# A minibinder against a Rheinheimera DUF6795 protein

The target was a DUF6795 domain-containing protein from Rheinheimera, and the binder a 66-residue miniprotein.

Target sequence: MLGWLKSYDVHLSPEIKGKIMLNGKPLAGVTIYRSMDYHHEYVDSTISLDDGAFNLPMKNIKSRLPGNKLDQSTLRLVISTEYLGKEYLIWYSTTPSIEPHQSYIEKLAEVNCDLTSPELIHEFINYEYPNFPHSVHSICRWQ

Starting design: QVIYFNDDLIEFLQQLNYDLERQQAPDGKYEFDAVDKNGDRYTVYAYVNDDRGRFWIRYAVTKLDQ

Predicted starting complex, target first:
């Protein structure tokens, strides 16, 4: 059996495209942090532009760990920002899947966040496993 | 107490993740006995952590002898 010797693509995060606002006005110059945890933590960041826009690239890694079907781990994706000493949660999700979730791709392609909005638990369709909807914590809104 | 699943371990873990989250399982280590469609036996551990009010669950799966 050579499964544990194979190198797999692990999809840590889709591309993130969003806007940060404060009470309806673009919030420029804030740092957007992304933490991707799969056995090890991977971290990057970006800075919001004058119109509040921010972007983080898609992130995949190569790993042999998925080849051990008897030792599975979850992927945690956290996107946040800090403003005036307070942390705001843009996205918090976990999944036992290493393959992309189509809902994550769609929702993270347009992330609209106002720092005045309360954090909610969002339930998104899980296209790959429809009986088990995704739960995502976020101050952001999708309508 | 034995859980039966087909041969899709990822689907089983998706189900377990959903169930534990919806039940708001307390932090801790949970143990499940499972049997796939071929009769192979597994112990599945779920490690539930509270991460500032959000669930973070890690899994370990051990195939049993016999």
């Amino acid at each position: 059996m050579l499964g544990w010797l194979k190198s797999y693509d692990v999809h840590l995060s889709p591309e993130i495209k969003g806007k940060i606002m404060l009470n309806g006005k673009p919030l420029a110059g804030v740092t957007i942090y992304r933490s991707m945890d799969y056995h090890h933590e991977y971290v990057d960041s970006t800075i919001s532009l004058d119109d509040g826009a921010f972007n983080l690239p898609m992130k995949n890694i190569k790993s042999r760990l998925p080849g051990n079907k008897l030792d599975q781990s979850t992927l945690r994706l956290v996107i946040s920002t800090e403003y005036l000493g307070k942390e705001y949660l843009i996205w918090y999700s976990t999944t036992p899947s290493i393959e992309p979730h189509q809902s994550y791709i769609e929702k993270l392609a347009e992330v609209n966040c106002d720092l005045t909005s309360p954090e909610l638990i969002h339930e998104f369709i899980n296209y790959e496993y429809p009986n088990f909807p995704h739960s995502v914590h976020s101050i952001c809104r999708w309508q | 107490q034995v859980i039966y699943f087909n041969d899709d371990l990822i689907e089983f873990l998706q189900q377990l993740n959903y169930d534990l989250e919806r039940q708001q399982a307390p932090d801790g280590k949970y143990e499940f006995d499972a049997v796939d469609k071929n009769g192979d036996r597994y112990t599945v551990y779920a490690y539930v952590n509270d991460d500032r009010g959000r669930f973070w669950i890690r899994y370990a799966v051990t195939k049993l002898d016999q």

All structures and binding effects described here were computed, and none was measured.

The binder's first helix lay along two target loops: I10, L13 and Q14 met the one carrying P96 and S97, while E11, Q14, Q15 and Y18 met the one carrying Y129, F132 and P133. Its third strand ran past target T74, with a backbone hydrogen bond from I57 and with W56 resting against target D37, R76 and T94. Salt bridges joined binder D51 to target R76 and binder R54 to target E119.

Each mutant was made from, and compared with, the template, meaning the best design up to that point.

## The third strand

V61Y enlarged a valine that only grazed target L70 and D71. The predicted effect on the binder's hold was to loosen it, and the starting design remained the template. The mutant could not be placed reliably. A tyrosine ring may have been too bulky beside this target loop.

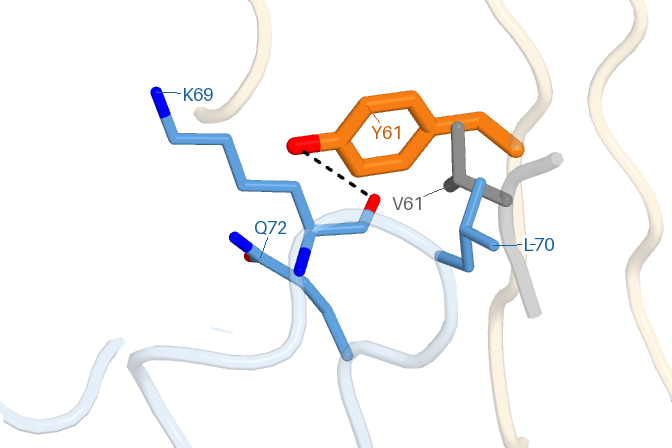
V61Y near target K69, L70 and Q72, with the old side chain gray, the new one orange and target residues blue. Throughout, dashed lines are the polar contacts of just the one model drawn; some don't hold up in repeat predictions, and the text doesn't count them.

F55I replaced a ring in faint contact with target Y92 and T94. As a result, predicted affinity increased, and this mutant became the template. Isoleucine touched the same residues just as lightly. Binder E21 moved its hydrogen bond from target S135 to T94, and binder Q14 left target F132. Beta-branched residues suit strands, so the benefit may have come through the binder's own fold.

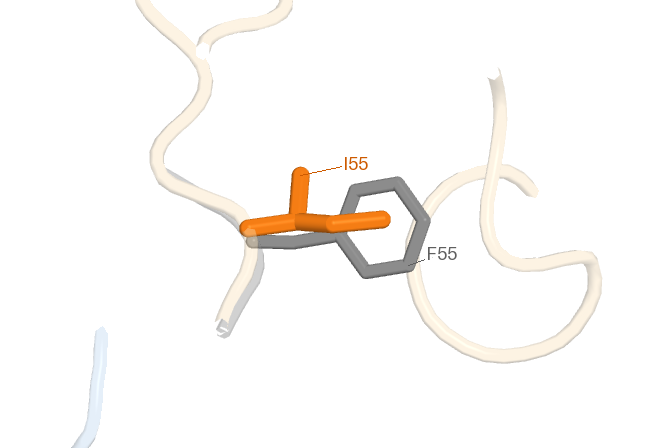
F55I, with no target residue close enough to be drawn.

Y59H changed a tyrosine that leaned on target T74. The predicted effect was much weaker binding, and the mutation was dropped. No dependable binding mode emerged to show why.

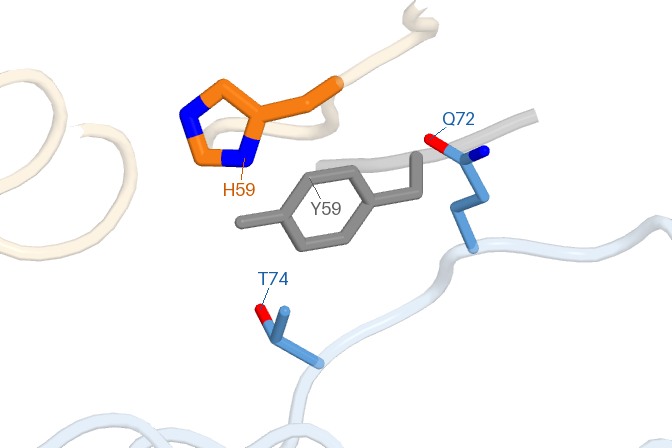
Y59H beside target Q72 and T74.

## The helix and the strand together

I10G/R54E/A60S altered three sites. I10 had touched target P96 and Y129, and A60 had brushed target L70 and Q72. R54 had lain across target L89, Y92 and H137 while pairing with E119. The modelled hold became far looser, so the template stayed. With the complex uncertain, blame could not be assigned, though glutamate would be expected to repel target E119, and glycine tends to destabilize helices.

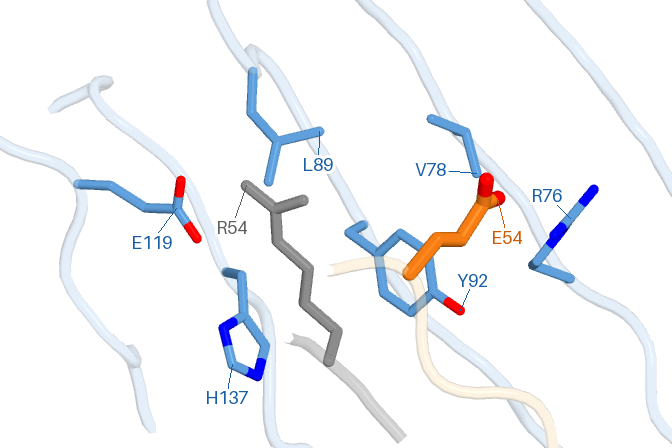
R54E laid onto the template's pose, among target R76, L89, Y92, E119 and H137.

Y59F removed only the hydroxyl from the tyrosine against target T74. Predicted affinity fell sharply, and tyrosine was retained. Again there was no trustworthy placement. An aromatic ring alone appeared insufficient in this template, but the known contacts did not explain the loss.

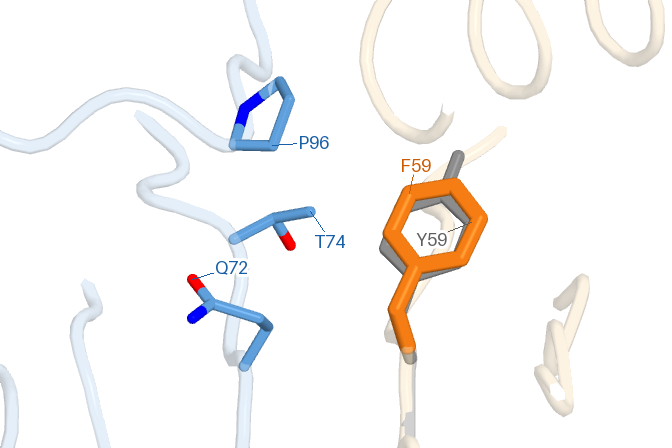
Y59F laid onto the template's pose, near target Q72, T74 and P96.

I10P/E21D/V61F changed the isoleucine against target P96 and Y129, the glutamate bonded to target T94, and V61, which in this template met target L70 through both side chain and backbone. Binding was expected to get much weaker, and none of the three was kept. The docking was unresolved. Proline could have disturbed the helix, aspartate shortened the reach to T94, or another ring at 61 crowded the loop.

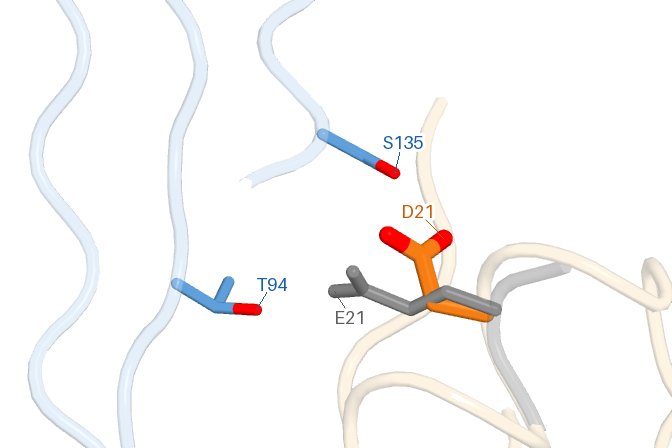
E21D laid onto the template's pose, with target T94 and S135.

E21D/R54Y/A60P touched the same bond to target T94, the arginine paired with target E119, and the alanine skimming target L70 and Q72. The computed hold was far looser, and the template stood. No convincing complex formed. Tyrosine cannot make the salt bridge, and proline lacks the backbone NH used in strand pairing, but neither cause was isolated.

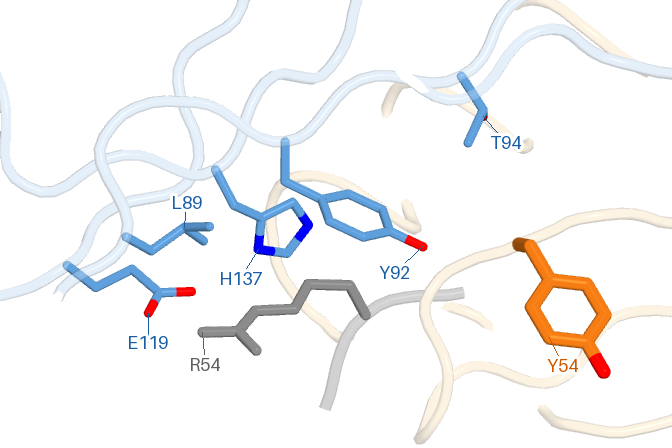
R54Y laid onto the template's pose, with target L89, Y92, T94, E119 and H137.

Y18F/R52N/K63Y replaced a tyrosine on target F132 and P133, a lysine against target L70, and an arginine that paired with target E87 while sitting near the like-charged R76. Predicted affinity dropped steeply, and the mutant was set aside. The binder shifted: F18 kept only target P133, N52 found no lasting partner, and Y63 stayed on target L70. The lost contacts may have outweighed any relief from charge repulsion.

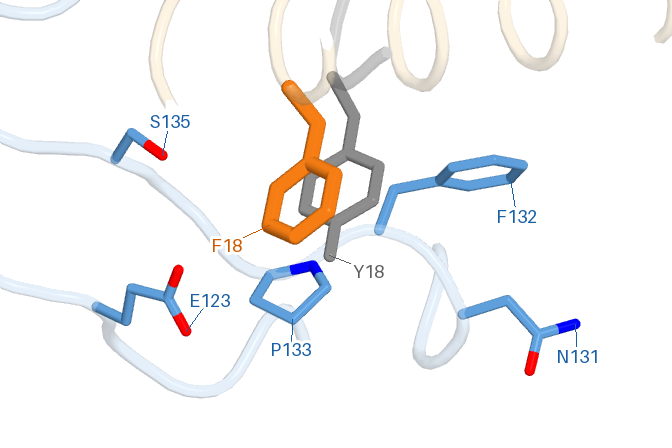
Y18F with target E123, N131, F132, P133 and S135.

Y18W/E21R/R54E enlarged the ring on target F132 and P133 and reversed two charges, at the residues bonded to target T94 and E119. The modelled effect was far weaker binding, leaving the template unchanged. This complex was also uncertain. Every mutant lacking R54 had fared badly, which suggested that its salt bridge and long aliphatic stem mattered, although each carried other mutations too.

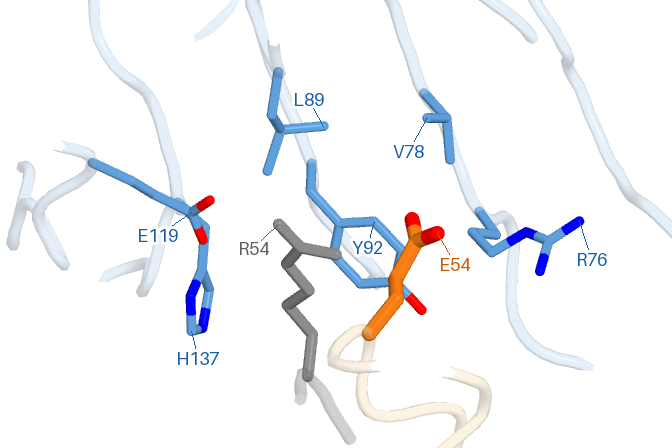
R54E laid onto the template's pose, with target V78, L89, Y92, E119 and H137.

## Around target Y92, T74 and F132

D51L/I55M replaced the aspartate that paired with target R76 and hydrogen-bonded to Y92, along with the isoleucine lightly touching target Y92 and T94. The predicted hold loosened, and neither mutation was adopted. L51 only skimmed its former partners. M55 made a backbone hydrogen bond to target Y92, and binder Q14 regained target F132, but these probably did not repay the lost salt bridge.

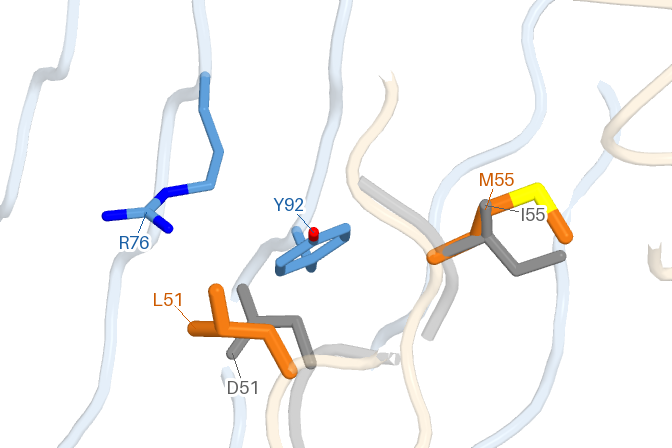
D51L and I55M with target R76 and Y92.

Q14F/Q15S changed neighbors on the helix. Q14 had hydrogen-bonded to target T95 and N126 and touched P96 and Y129, while Q15 had rested on target F132. Predicted affinity rose, making this the new template. F14 nestled among target P96, S97, H101, Y129, F132 and H134, and S15 kept target F132. Binder N17, E21 and W56 lost contacts with target P96, T94 and T74, respectively, while binder Y59 gained P96. Burying a ring in this largely aromatic pocket was the most plausible benefit, though F14 was not tested alone.

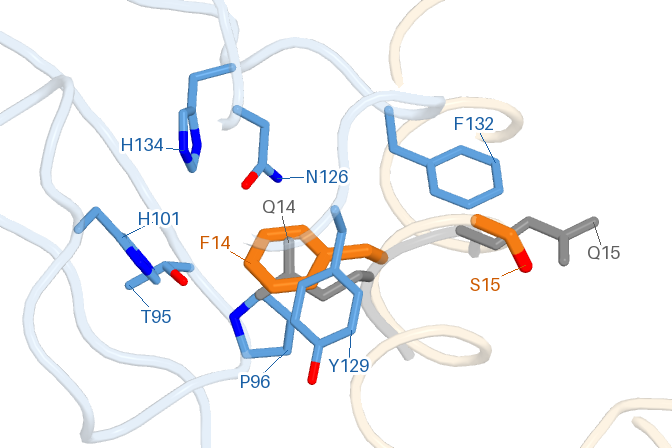
Q14F and Q15S with target T95, P96, H101, N126, Y129, F132 and H134.

L13I/I57L swapped isomers at the leucine on target P96 and the isoleucine whose backbone bonded to target T74. Binding was expected to weaken, so both were discarded. I13 still met P96, L57 engaged T74 more extensively, and binder W56 and R58 gained target T74 and S73, respectively. These contacts did not explain the decline. Leucine generally favors helices and isoleucine strands, so both swaps may have cost stability.

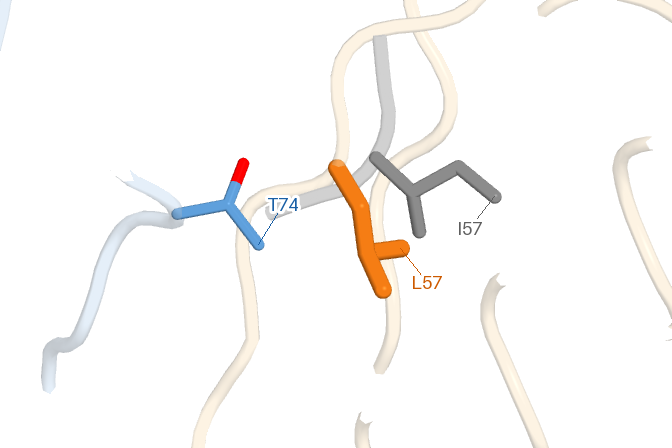
I57L beside target T74.

V2I/S15M/W56F changed a valine with no regular target contact, the serine on target F132, and the tryptophan against target D37, R76 and T94. The modelled hold tightened, and all three entered the template. I2 grazed target Y8 and G67, M15 lay on target F132, and F56 exchanged target D37 for T74 while keeping R76 and T94. Binder E21 gained a hydrogen bond to target H137, and binder Y59 left target P96. Methionine may have covered F132 better, or the smaller ring fitted more closely, but the contributions could not be separated.

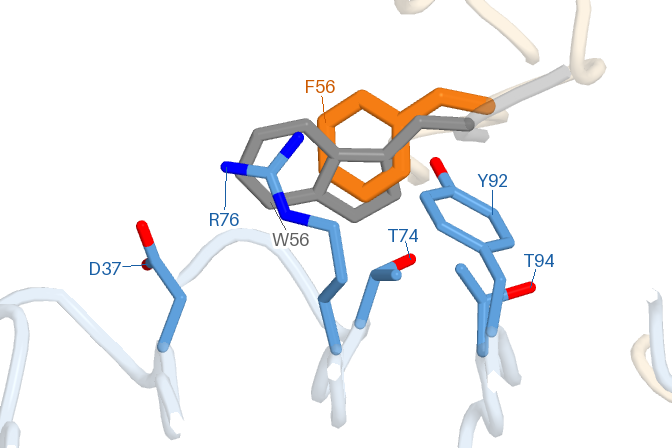
W56F with target D37, T74, R76, Y92 and T94.

## The N-terminal loop, helix and strand edge

N17H/I57P/A60K altered an asparagine just reaching target T94, T95 and P96, the isoleucine bonded to target T74, and an alanine now without a steady partner. Predicted affinity held about level, and the template was kept. H17 hydrogen-bonded to target T94, P57 preserved a backbone bond to T74, and K60 brushed target L70. Binder D8 gained target Y129 and binder E21 regained T94, while binder Y4 lost target P66, D71 and I98. Gains and losses may have cancelled.

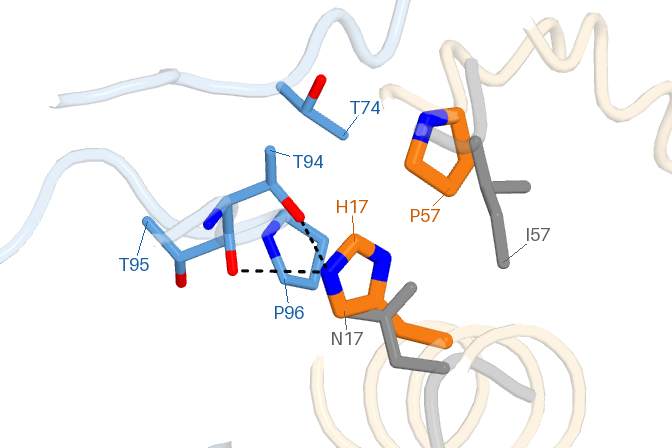
N17H and I57P with target T74, T94, T95 and P96.

D27A/A60K changed two residues that lacked stable target contacts. The predicted effect was weaker binding, and the pair was not carried forward. K60 formed a salt bridge with target D71, while A27 remained free. The binder shifted, bringing its D8 to target Y129 and its L13 to target Q72, and Y4 lost the same contacts as before. The new ion pair may not have compensated for the altered seating.

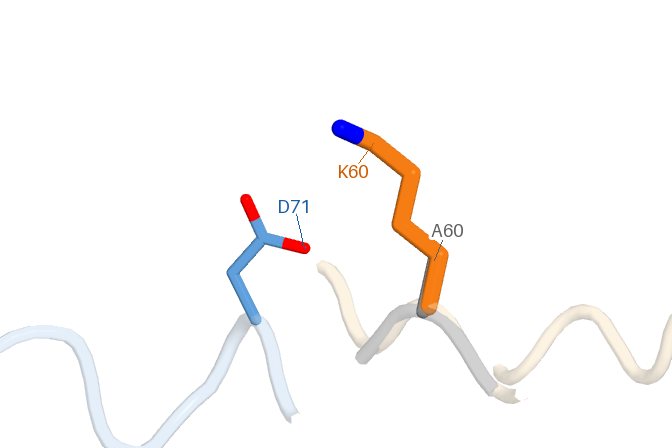
A60K with target D71.

I10E/F14Y/F56V replaced the isoleucine on target Y129, the ring in the target P96/F132 pocket, and the ring against target T74, R76 and T94. The predicted hold became much looser, and the template stayed. E10 hydrogen-bonded to target S97, and Y14 to target T95 and H101, but V56 reached only target Y92. Binder Y4 again lost contacts, while binder D8 and Y59 gained target Y129 and P96, respectively. Losing the ring at 56 was a plausible cause, as was the cost of stripping water from the new polar groups.

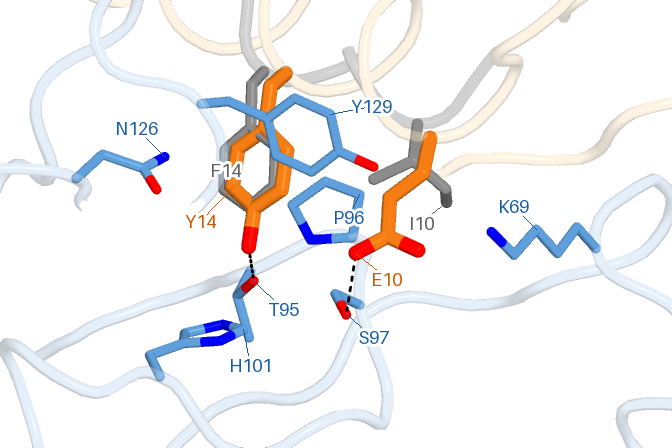
F14Y and I10E with target T95, P96, S97, H101, N126 and Y129.

Y4W/R52Y/Y59N changed a tyrosine spread over target P66, D71, S73, P96, S97 and I98, the arginine near target R76, and the tyrosine now paired backbone to backbone with target S73. Computed affinity was essentially unchanged, so the template was retained. W4 and Y52 had no persistent partners, whereas N59 kept the S73 pairing and added a backbone bond to target T74. Binder F5, D7 and E21 lost contacts, and binder D8 and F14 gained some. Neither tyrosine seemed indispensable in this setting, although removing the repulsion at 52 could have masked a cost.

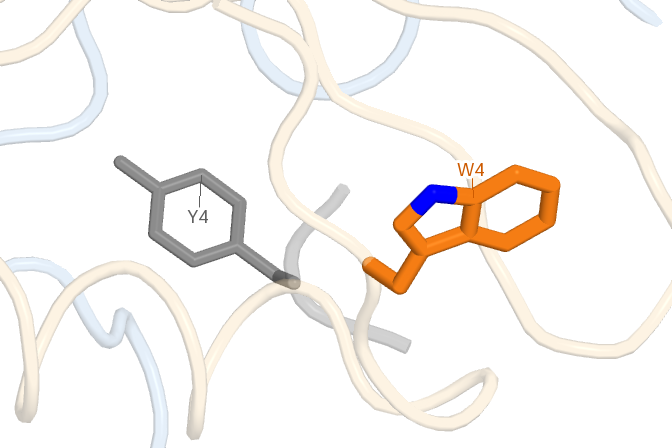
Y4W, with the old binder laid onto the new pose and no target residue close enough to be drawn.

I10P put proline in place of the helical isoleucine against target Y129. Binding was expected to get weaker, and isoleucine was kept. P10 still touched Y129 and binder Y59 gained target P96, but binder Y4 left target P66, D71 and I98. Proline may have distorted the start of the helix.

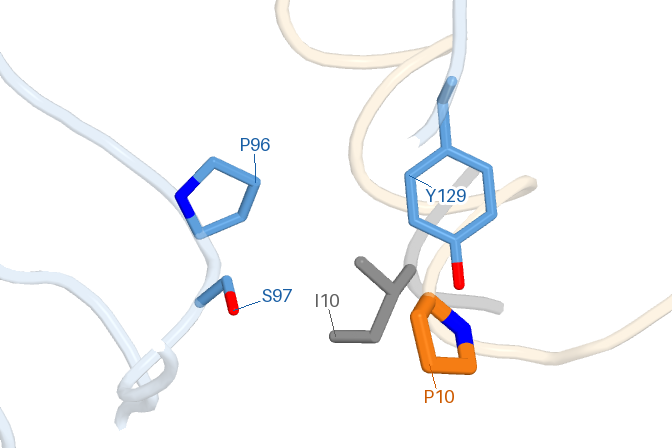
I10P with target P96, S97 and Y129.

## The whole interface

The best design carried V2I/Q14F/Q15M/F55I/W56F. Its interface was modelled with confidence, and its predicted binding was far stronger than that of the starting design.

Final design: QIIYFNDDLIEFLFMLNYDLERQQAPDGKYEFDAVDKNGDRYTVYAYVNDDRGRIFIRYAVTKLDQ

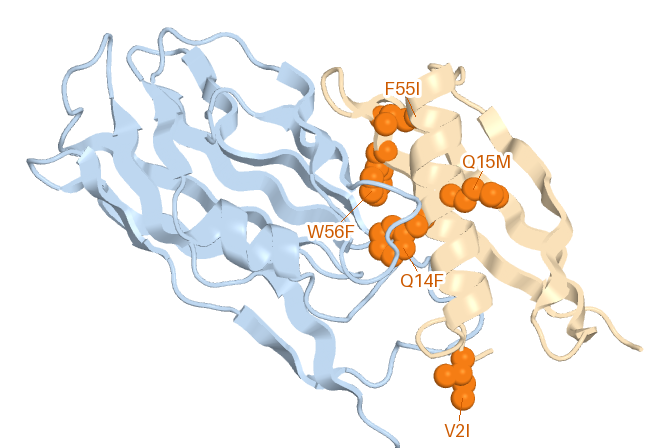
The final complex, with the target pale blue, the binder pale orange and side chains that differ from the start as orange spheres.

On the helix, the predictions favored nonpolar and aromatic side chains: phenylalanine at 14 in the pocket lined by target P96, Y129, F132 and H134, isoleucine at 10 against target Y129, and M15 and Y18 over target F132. On the strands, they favored isoleucine at 55, a ring at 56 against target T74, R76 and T94, and backbone bonds from 57 and 59 to target T74 and S73. They also favored complementary charges, with binder D51 facing target R76 and binder R54 facing target E119. Much of this evidence came from combined mutations, and only the benefit of F55I was isolated.

The predictions argued against removing those charges, proline at 10, a bulky ring at 61, and histidine or phenylalanine at 59, although asparagine was tolerated there alongside other mutations. Added hydrogen bonds or a new salt bridge did not by themselves signal improvement. The modelled gains came with nonpolar residues suited to the target's surface and the binder's fold, while D51 and R54 stayed in place.